Engineer: The target is a TfoX-like protein from Actinomycetes, possibly a single domain of it, and the binder is a nanobody.

Target sequence: MKPKISLKARLAYDDVAKGLADAGVVQGSMFGMPCLKIEKKMLGGLYGDAMTFKLPPEPREEALALTGAEHFDPGMGRPMKEWVVIPLEHSESWPKYAELALEFVSK

Starting nanobody: QLQLVESGGGLVQAGGSLRLSCTASGSARFMGWFRQGPGKEREFVAYIVVRYDYTYYADSVKGRFTISRDNAKNTLYLQMNSLKSEDTAVYYCAAQAVISGRLERVWGKGTRVTVSS

Predicted complex (target, then binder):
């Protein structure tokens, strides 16, 4: 159930979380996996060597065009339409999509 | 306290253009535009993530409206081209800024845009 998280992915994720902390984003856990929350609303998380983000439509379409990105499926073939998984190879984009996710859930 | 003042609304013929401005009294993390048409709920129009200068739009305005920012003047713009009667609304500037360690939303008072046939 829980995918293995590499050190590289953890460090990149923690760097994203650091960049959001001043806005009141806190690290938490959902189903035993790290996640980012603001006022108890999830905006993203770390799933294996990828990050998940809840995104508005246009940024979502942009993110899905990245190689290996897909809708987040927490299991049982039920993809979540507003959520995108962005693999570690695109981790330089994670801070940008984290800001977009923060804006979206705070809207 | 962050304050937002909109300007540039008015009457314009369908197919025409109009540019809205929003001057902010301070820094914001996110800025954007919402609108409320007659008898309708307030709806998202366009937003900018200030740190990345990243913009995105509602489907209904994509390709016709452009959001931009003048950093030196602390001013947000909405360039509205190819206006349609359904664009008639009060347009609100919105910002989200970090205040006391929390992300807080601030609204302007709005500026009216009327698109005539």
């Amino acid at each position: 159930m829980k995918p293995k998280i590499s050190l590289k992915a953890r460090l990149a994720y923690d760097d994203v979380a650091k960049g959001l902390a001043d806005a009141g984003v806190v690290q938490g856990s959902m189903f035993g996996m790290p996640c980012l929350k603001i006022e108890k609303k999830m905006l993203g998380g770390l799933y294996g060597d990828a990050m998940t983000f809840k995104l508005p439509p246009e940024p979502r379409e942009e993110a899905l065009a990245l190689t290996g990105a897909e809708h987040f499926d927490p299991g049982m073939g039920r993809p979540m339409k507003e959520w995108v998984v962005i693999p570690l190879e695109h981790s330089e984009s994670w801070p940008k999509y984290a800001e977009l996710a923060l804006e979206f859930v705070s809207k | 306290q962050l304050q937002l003042v909109e300007s540039g609304g008015g009457l314009v013929q369908a197919g025409g253009s109009l540019r809205l401005s929003c001057t902010a009294s301070g820094s914001a993390r996110f800025m954007g535009w919402f609108r409320q048409g007659p008898g309708k709920e307030r709806e998202f129009v366009a937003y900018i993530v200030v740190r990345y200068d990243y913009t995105y739009y509602a489907d209904s305005v994509k390709g016709r409206f452009t959001i931009s920012r003048d950093n030196a003047k602390n001013t947000l713009y909405l360039q509205m081209n190819s206006l349609k009667s359904e664009d008639t609304a009060v347009y609100y500037c919105a910002a989200q800024a970090v205040i006391s360690g929390r992300l807080e939303r601030v609204w302007g008072k709005g500026t009216r845009v009327t698109v005539s046939s």

Where do they meet?

Analyst: The site is mostly helical, covering target residues around G19 to G24, P56 to E62 and P95 to K107, plus I38 and E39. Numbering is sequential along each chain, with no antibody scheme. All structures and outcomes here are computed predictions, unverified by measurement.

Engineer: Gain, loss or no change from V to H at position 98?

Analyst: A large predicted loss. The binder's V98 rests against target D22 and A23, and with histidine the nanobody has no reliable placement. The larger, more polar ring may not fit there. The starting design remains the running best.

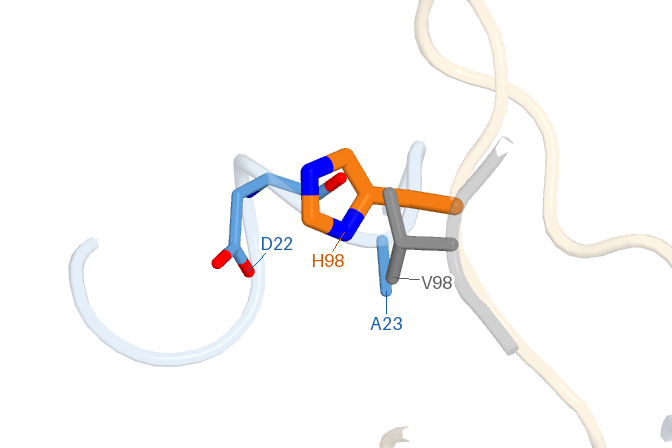
V to H at position 98 near target D22 and A23, with the old side chain gray, the new one orange and target residues blue. Each close-up shows one of several predicted models, with close polar atoms joined by dashes; the text follows the consensus of the predictions, so the two can differ.

Engineer: Does binding get better or worse with R to W at position 29 and Y to N at position 54?

Analyst: Much worse, most likely. Binder R29 forms salt bridges with target D22 and E99 and a hydrogen bond to the G19 backbone. Binder Y54 lies against target P59, K96 and L100 and hydrogen-bonds to E62. No convincing complex emerges, and either the lost charge or the lost tyrosine ring could be responsible.

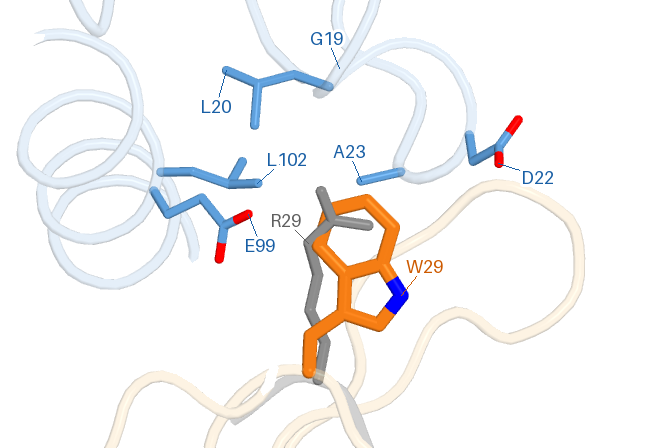
R to W at position 29, with target G19, D22, E99 and L102.

Engineer: Is R to G at position 29 expected to keep, gain or lose binding?

Analyst: It is expected to lose a great deal. This substitution alone leaves the binding position uncertain, suggesting that arginine's link between two target acids matters, though glycine may also loosen the binder's loop.

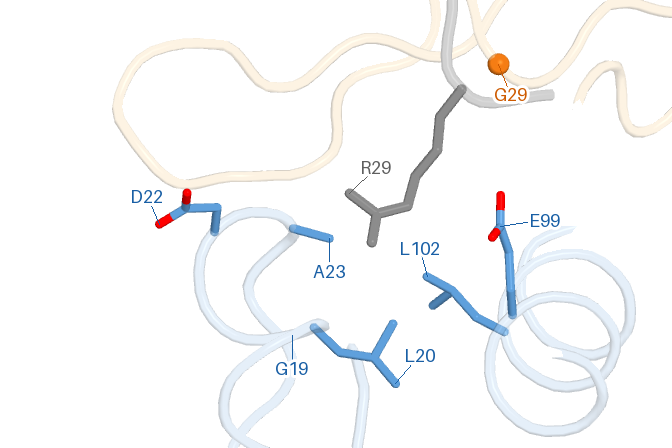
R to G at position 29, with target G19, D22, E99 and L102.

Engineer: Gain, loss or no change from V to Y at position 49 with Y to F at position 56?

Analyst: A large computed loss, with no dependable arrangement of the pair. Binder V49 sits against target E99 and L100, where tyrosine may be too bulky. Binder Y56 hydrogen-bonds to target E103 and K107, which phenylalanine's side chain cannot do. The effects cannot be separated.

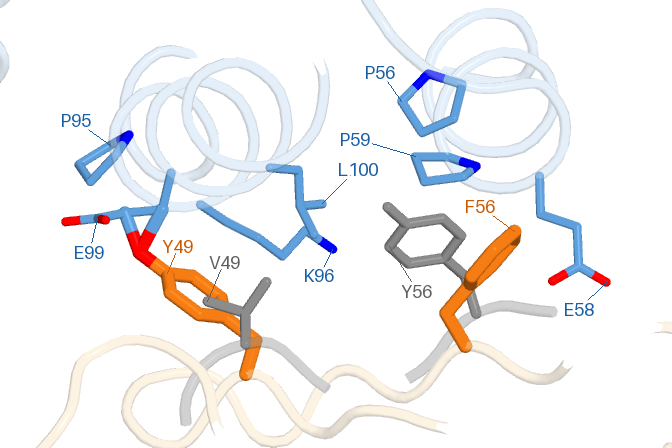
V to Y at position 49 and Y to F at position 56, with target P56, P59, E99 and L100.

Engineer: Better or worse with R to H at position 29 and G to E at position 101?

Analyst: Much worse, by prediction, and the nanobody finds no clear placement. Histidine is shorter than arginine and mostly neutral, so probably cannot replace its salt bridges. Binder G101 only grazes target D22, A23 and G24, but glutamate there might repel that aspartate.

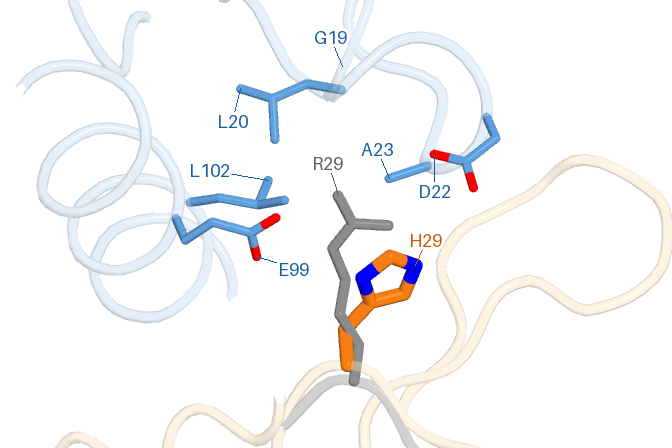
R to H at position 29, with target G19, D22 and E99.

Engineer: Should A to P at position 28 keep, gain or lose binding?

Analyst: It is predicted to keep it. Neither residue makes lasting contact with the target, and the loop apparently tolerates proline's rigidity. The substitution is not carried forward.

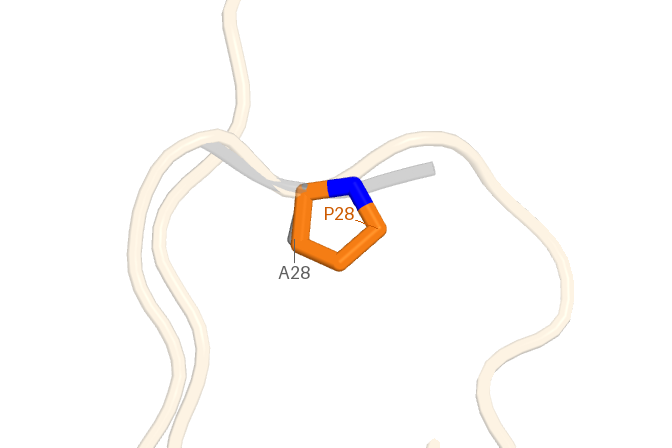
A to P at position 28, with no target residue near enough to draw.

Engineer: Gain, loss or no change from R to S at position 51?

Analyst: Essentially no predicted change. Binder R51 has a salt bridge with target E99, which serine merely brushes. That bridge seems dispensable, perhaps because binder R29 also pairs with this acid. The running best retains R51.

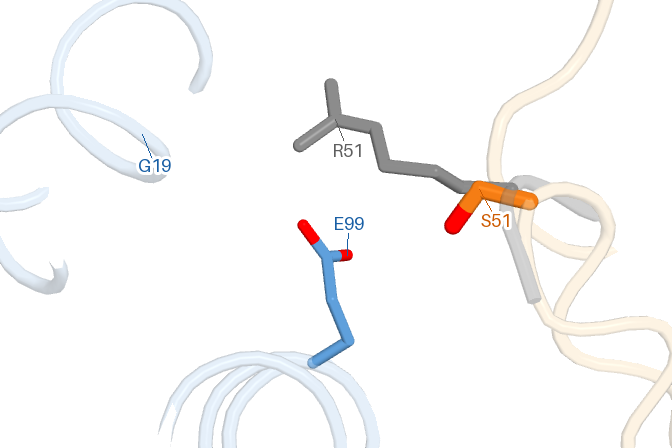
R to S at position 51, with target G19 and E99.

Engineer: Does binding improve or worsen with F to L at position 30 and Y to F at position 54?

Analyst: It is predicted to worsen sharply, leaving no credible complex. Binder F30 lies across target E99, L102 and E103, and leucine lacks its flat face. At binder position 54, phenylalanine lacks the hydroxyl for bonding to target E62. Either could explain the loss.

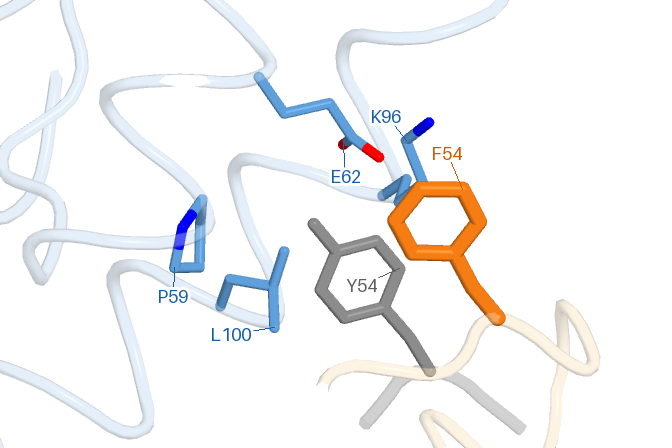
Y to F at position 54, with target P59, E62, K96 and L100.

Engineer: Is binding kept, gained or lost with Q to L at position 96 and S to R at position 100?

Analyst: Kept, as modelled. Binder position 96 trades a hydrogen bond to the target's S106 backbone for packing against E103, while binder position 100 makes no steady contact either way. Packing contacts with target L102 and P59 drop out elsewhere. Neither substitution is retained.

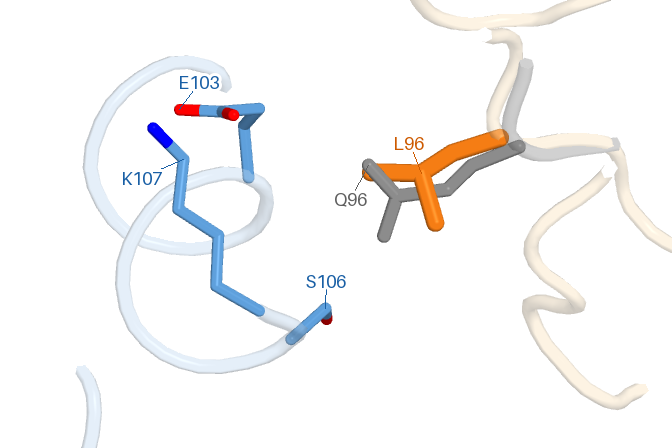
Q to L at position 96, with target E103, S106 and K107.

Engineer: Gain, loss or no change from Y to R at position 47?

Analyst: A large predicted gain. Tyrosine only leans on target E103, whereas arginine keeps that packing and adds a salt bridge. Binder V49 also reaches that glutamate now. The charge pairing appears to outweigh binder Y56 losing contact with target L100 and K107. This variant becomes the running best.

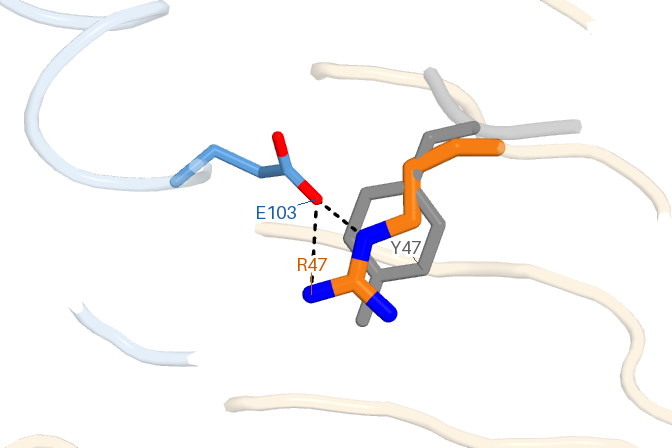
Y to R at position 47, with target E103.

Engineer: Better or worse with Y to D at position 52?

Analyst: Much worse, most likely. The binder's tyrosine covers target P95, K96 and E99, while aspartate touches only K96, and several other packing contacts disappear. A short acid probably offers too little surface and may be repelled by target E99.

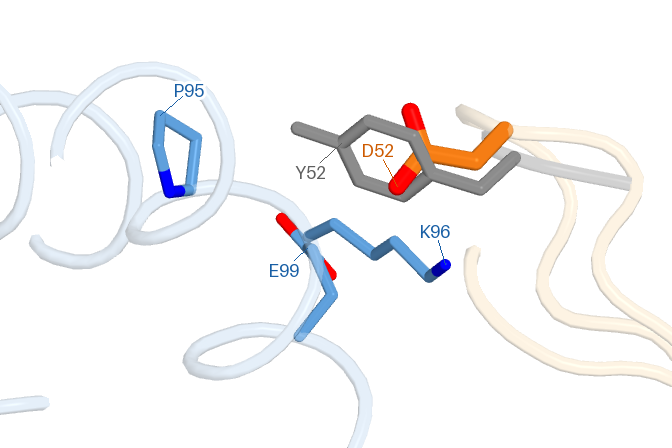
Y to D at position 52, with target P95, K96 and E99.

Engineer: Would V to R at position 49 with Q to H at position 96 keep, gain or lose binding?

Analyst: It is expected to lose heavily, with no trustworthy placement. Binder V49 nestles against target E99, L100 and E103, where arginine may be too large despite its complementary charge. Histidine might also forfeit the hydrogen bond to target S106.

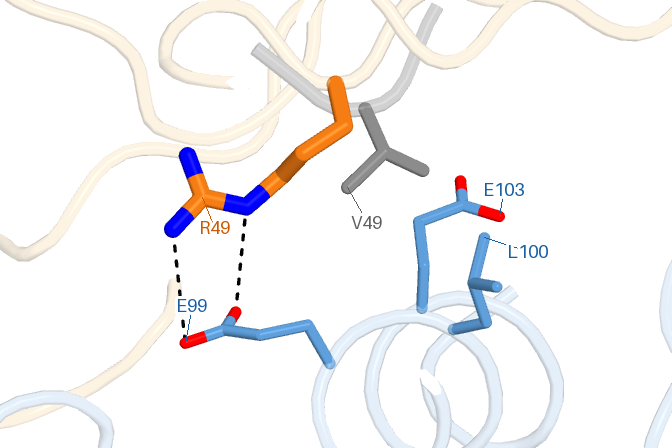
V to R at position 49, with target E99, L100 and E103.

Engineer: Gain, loss or no change from V to T at both positions 49 and 98?

Analyst: A large modelled loss. Binder T49 only skims target L100 and E103, where valine was packed. Binder T98 shifts from target A23 to D22, hydrogen-bonding to its backbone. Threonine is about valine's size, so added polarity is a plausible cause, though neither position is isolated.

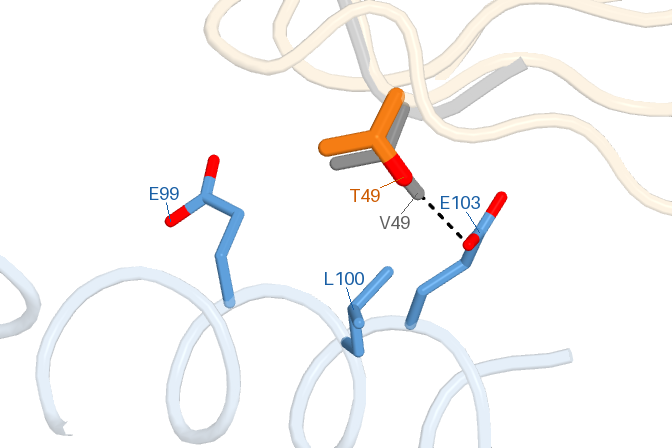
V to T at position 49, with target E99, L100 and E103.

Engineer: Does binding get better or worse with R to K at both positions 29 and 47?

Analyst: Better, by prediction. Binder K47 preserves the packing and salt bridge with target E103. Binder K29 keeps the bridge to target E99 and touches A23, but gives up D22 and G19. Binder L103 gains a backbone hydrogen bond with target A23, while binder Y52 and Y56 shed contacts. These mixed changes do not clearly explain the gain. Both lysines enter the running best.

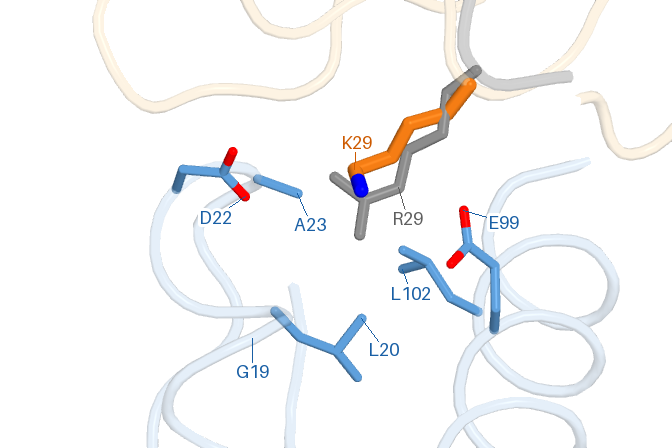
R to K at position 29, with target G19, D22, A23 and E99.

Engineer: Is F to K at position 30 expected to keep, gain or lose binding?

Analyst: A severe loss is expected, and no well-defined complex remains. Although target E99 and E103 are acidic, the binder's ring lies against them and L102. This spot seems to need broad nonpolar packing more than another charge.

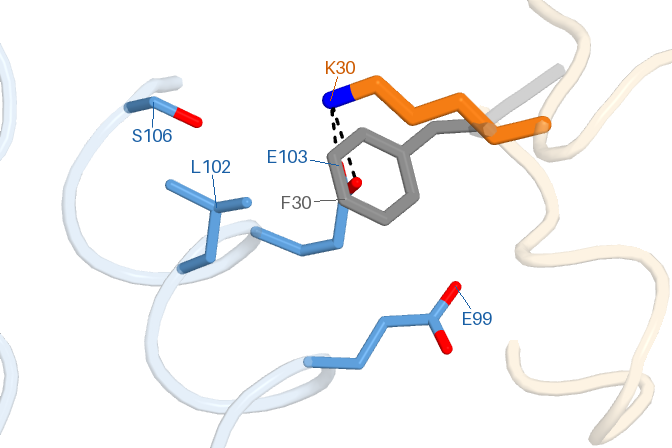
F to K at position 30, with target E99, L102, E103 and S106.

Engineer: Gain, loss or no change from K to Y at position 47?

Analyst: A large predicted loss. Restoring tyrosine removes the charge that pairs with target E103, and the nanobody can no longer be placed reliably. That supports the salt bridge as the source of the earlier gain here.

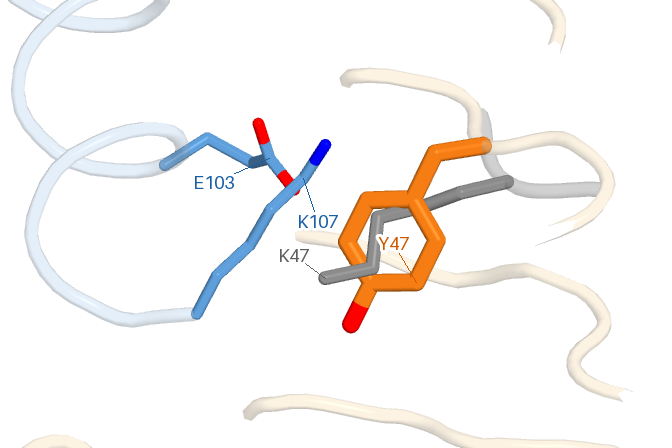
K to Y at position 47, with target E103 and K107.

Engineer: Better or worse with K to R at position 29?

Analyst: Better, most likely. Arginine recovers the target's D22 and G19 backbone while keeping E99 and A23, and binder Y52 regains target P95. Arginine's branched, charged tip can probably serve more partners than lysine's single amine. This becomes the running best, and implies that K47 drove the gain from the two lysines.

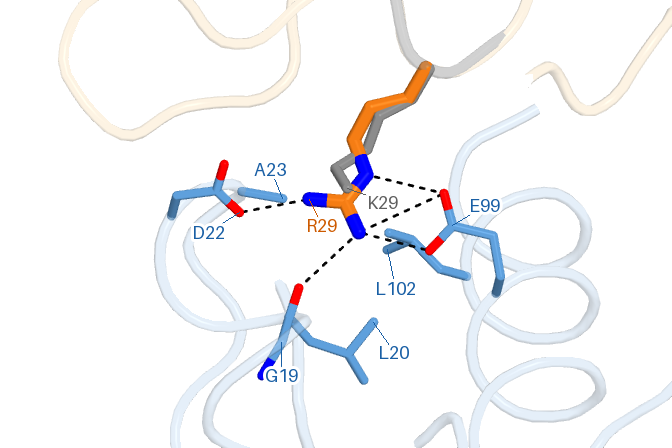
K to R at position 29, with target G19, D22, A23 and E99.

Engineer: Should Y to W at position 52 keep, gain or lose binding?

Analyst: It is predicted to keep it. Tryptophan covers target P95, K96 and E99 just as tyrosine does, so either aromatic face seems sufficient. The running best retains tyrosine.

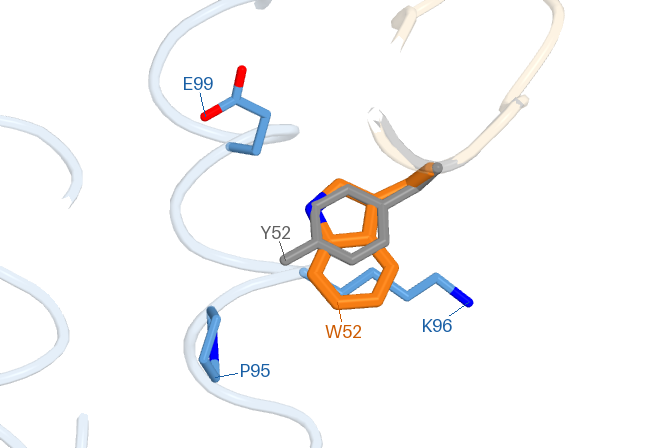
Y to W at position 52, with target P95, K96 and E99.

Engineer: Gain, loss or no change from R to L at position 29 with F to W at position 30?

Analyst: A large computed loss. Leucine touches target E99 and E103 but makes none of arginine's polar bonds, and tryptophan retains only target E103 from phenylalanine's partners. Binder G101 also loses its backbone hydrogen bond with target G24. New contacts elsewhere apparently fail to compensate, and either substitution may be responsible.

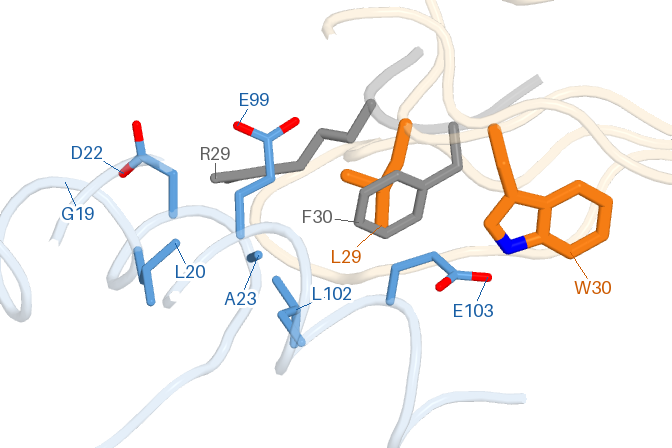
R to L at position 29 and F to W at position 30, with target D22, E99, L102 and E103.

Engineer: Which design comes out best overall?

Analyst: The one whose only net substitution is Y to K at position 47, predicted to bind far better than the start.

Final nanobody: QLQLVESGGGLVQAGGSLRLSCTASGSARFMGWFRQGPGKEREFVAKIVVRYDYTYYADSVKGRFTISRDNAKNTLYLQMNSLKSEDTAVYYCAAQAVISGRLERVWGKGTRVTVSS

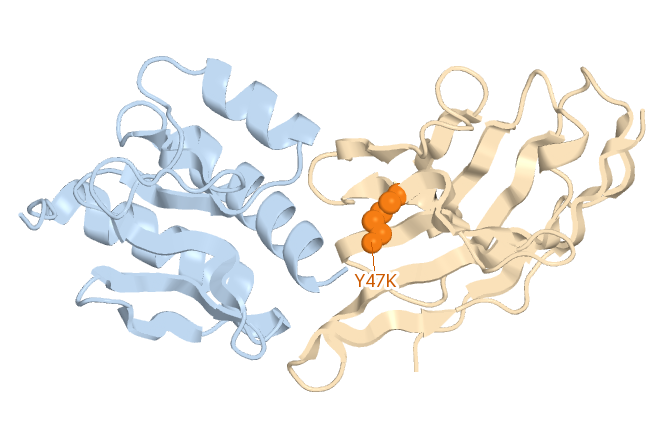
The whole final complex, target pale blue and binder pale orange, with the side chain from Y to K at position 47 as orange spheres.

Engineer: What does this target want from a binder?

Analyst: The predictions favor precisely placed positive charges. At binder position 47 they prefer lysine, then arginine, paired with target E103. At binder position 29 they prefer arginine, spanning target D22 and E99 and reaching the G19 backbone.

Around these, they favor nonpolar packing from the binder: phenylalanine at 30, tyrosine or tryptophan at 52, and compact valines at 49 and 98. Binder Y54 and Y56 cover the patch around target P59 and appear worth keeping, although positions 49, 54 and 56 change only in pairs of substitutions. Binder positions 28, 51 and 100 look more tolerant.

The predictions argue against removing the charge at binder position 29 or 47, putting a short acid at 52, or making the valines bulkier or more polar. They also discourage trading the ring at binder position 30 for a positive charge simply because target acids lie nearby.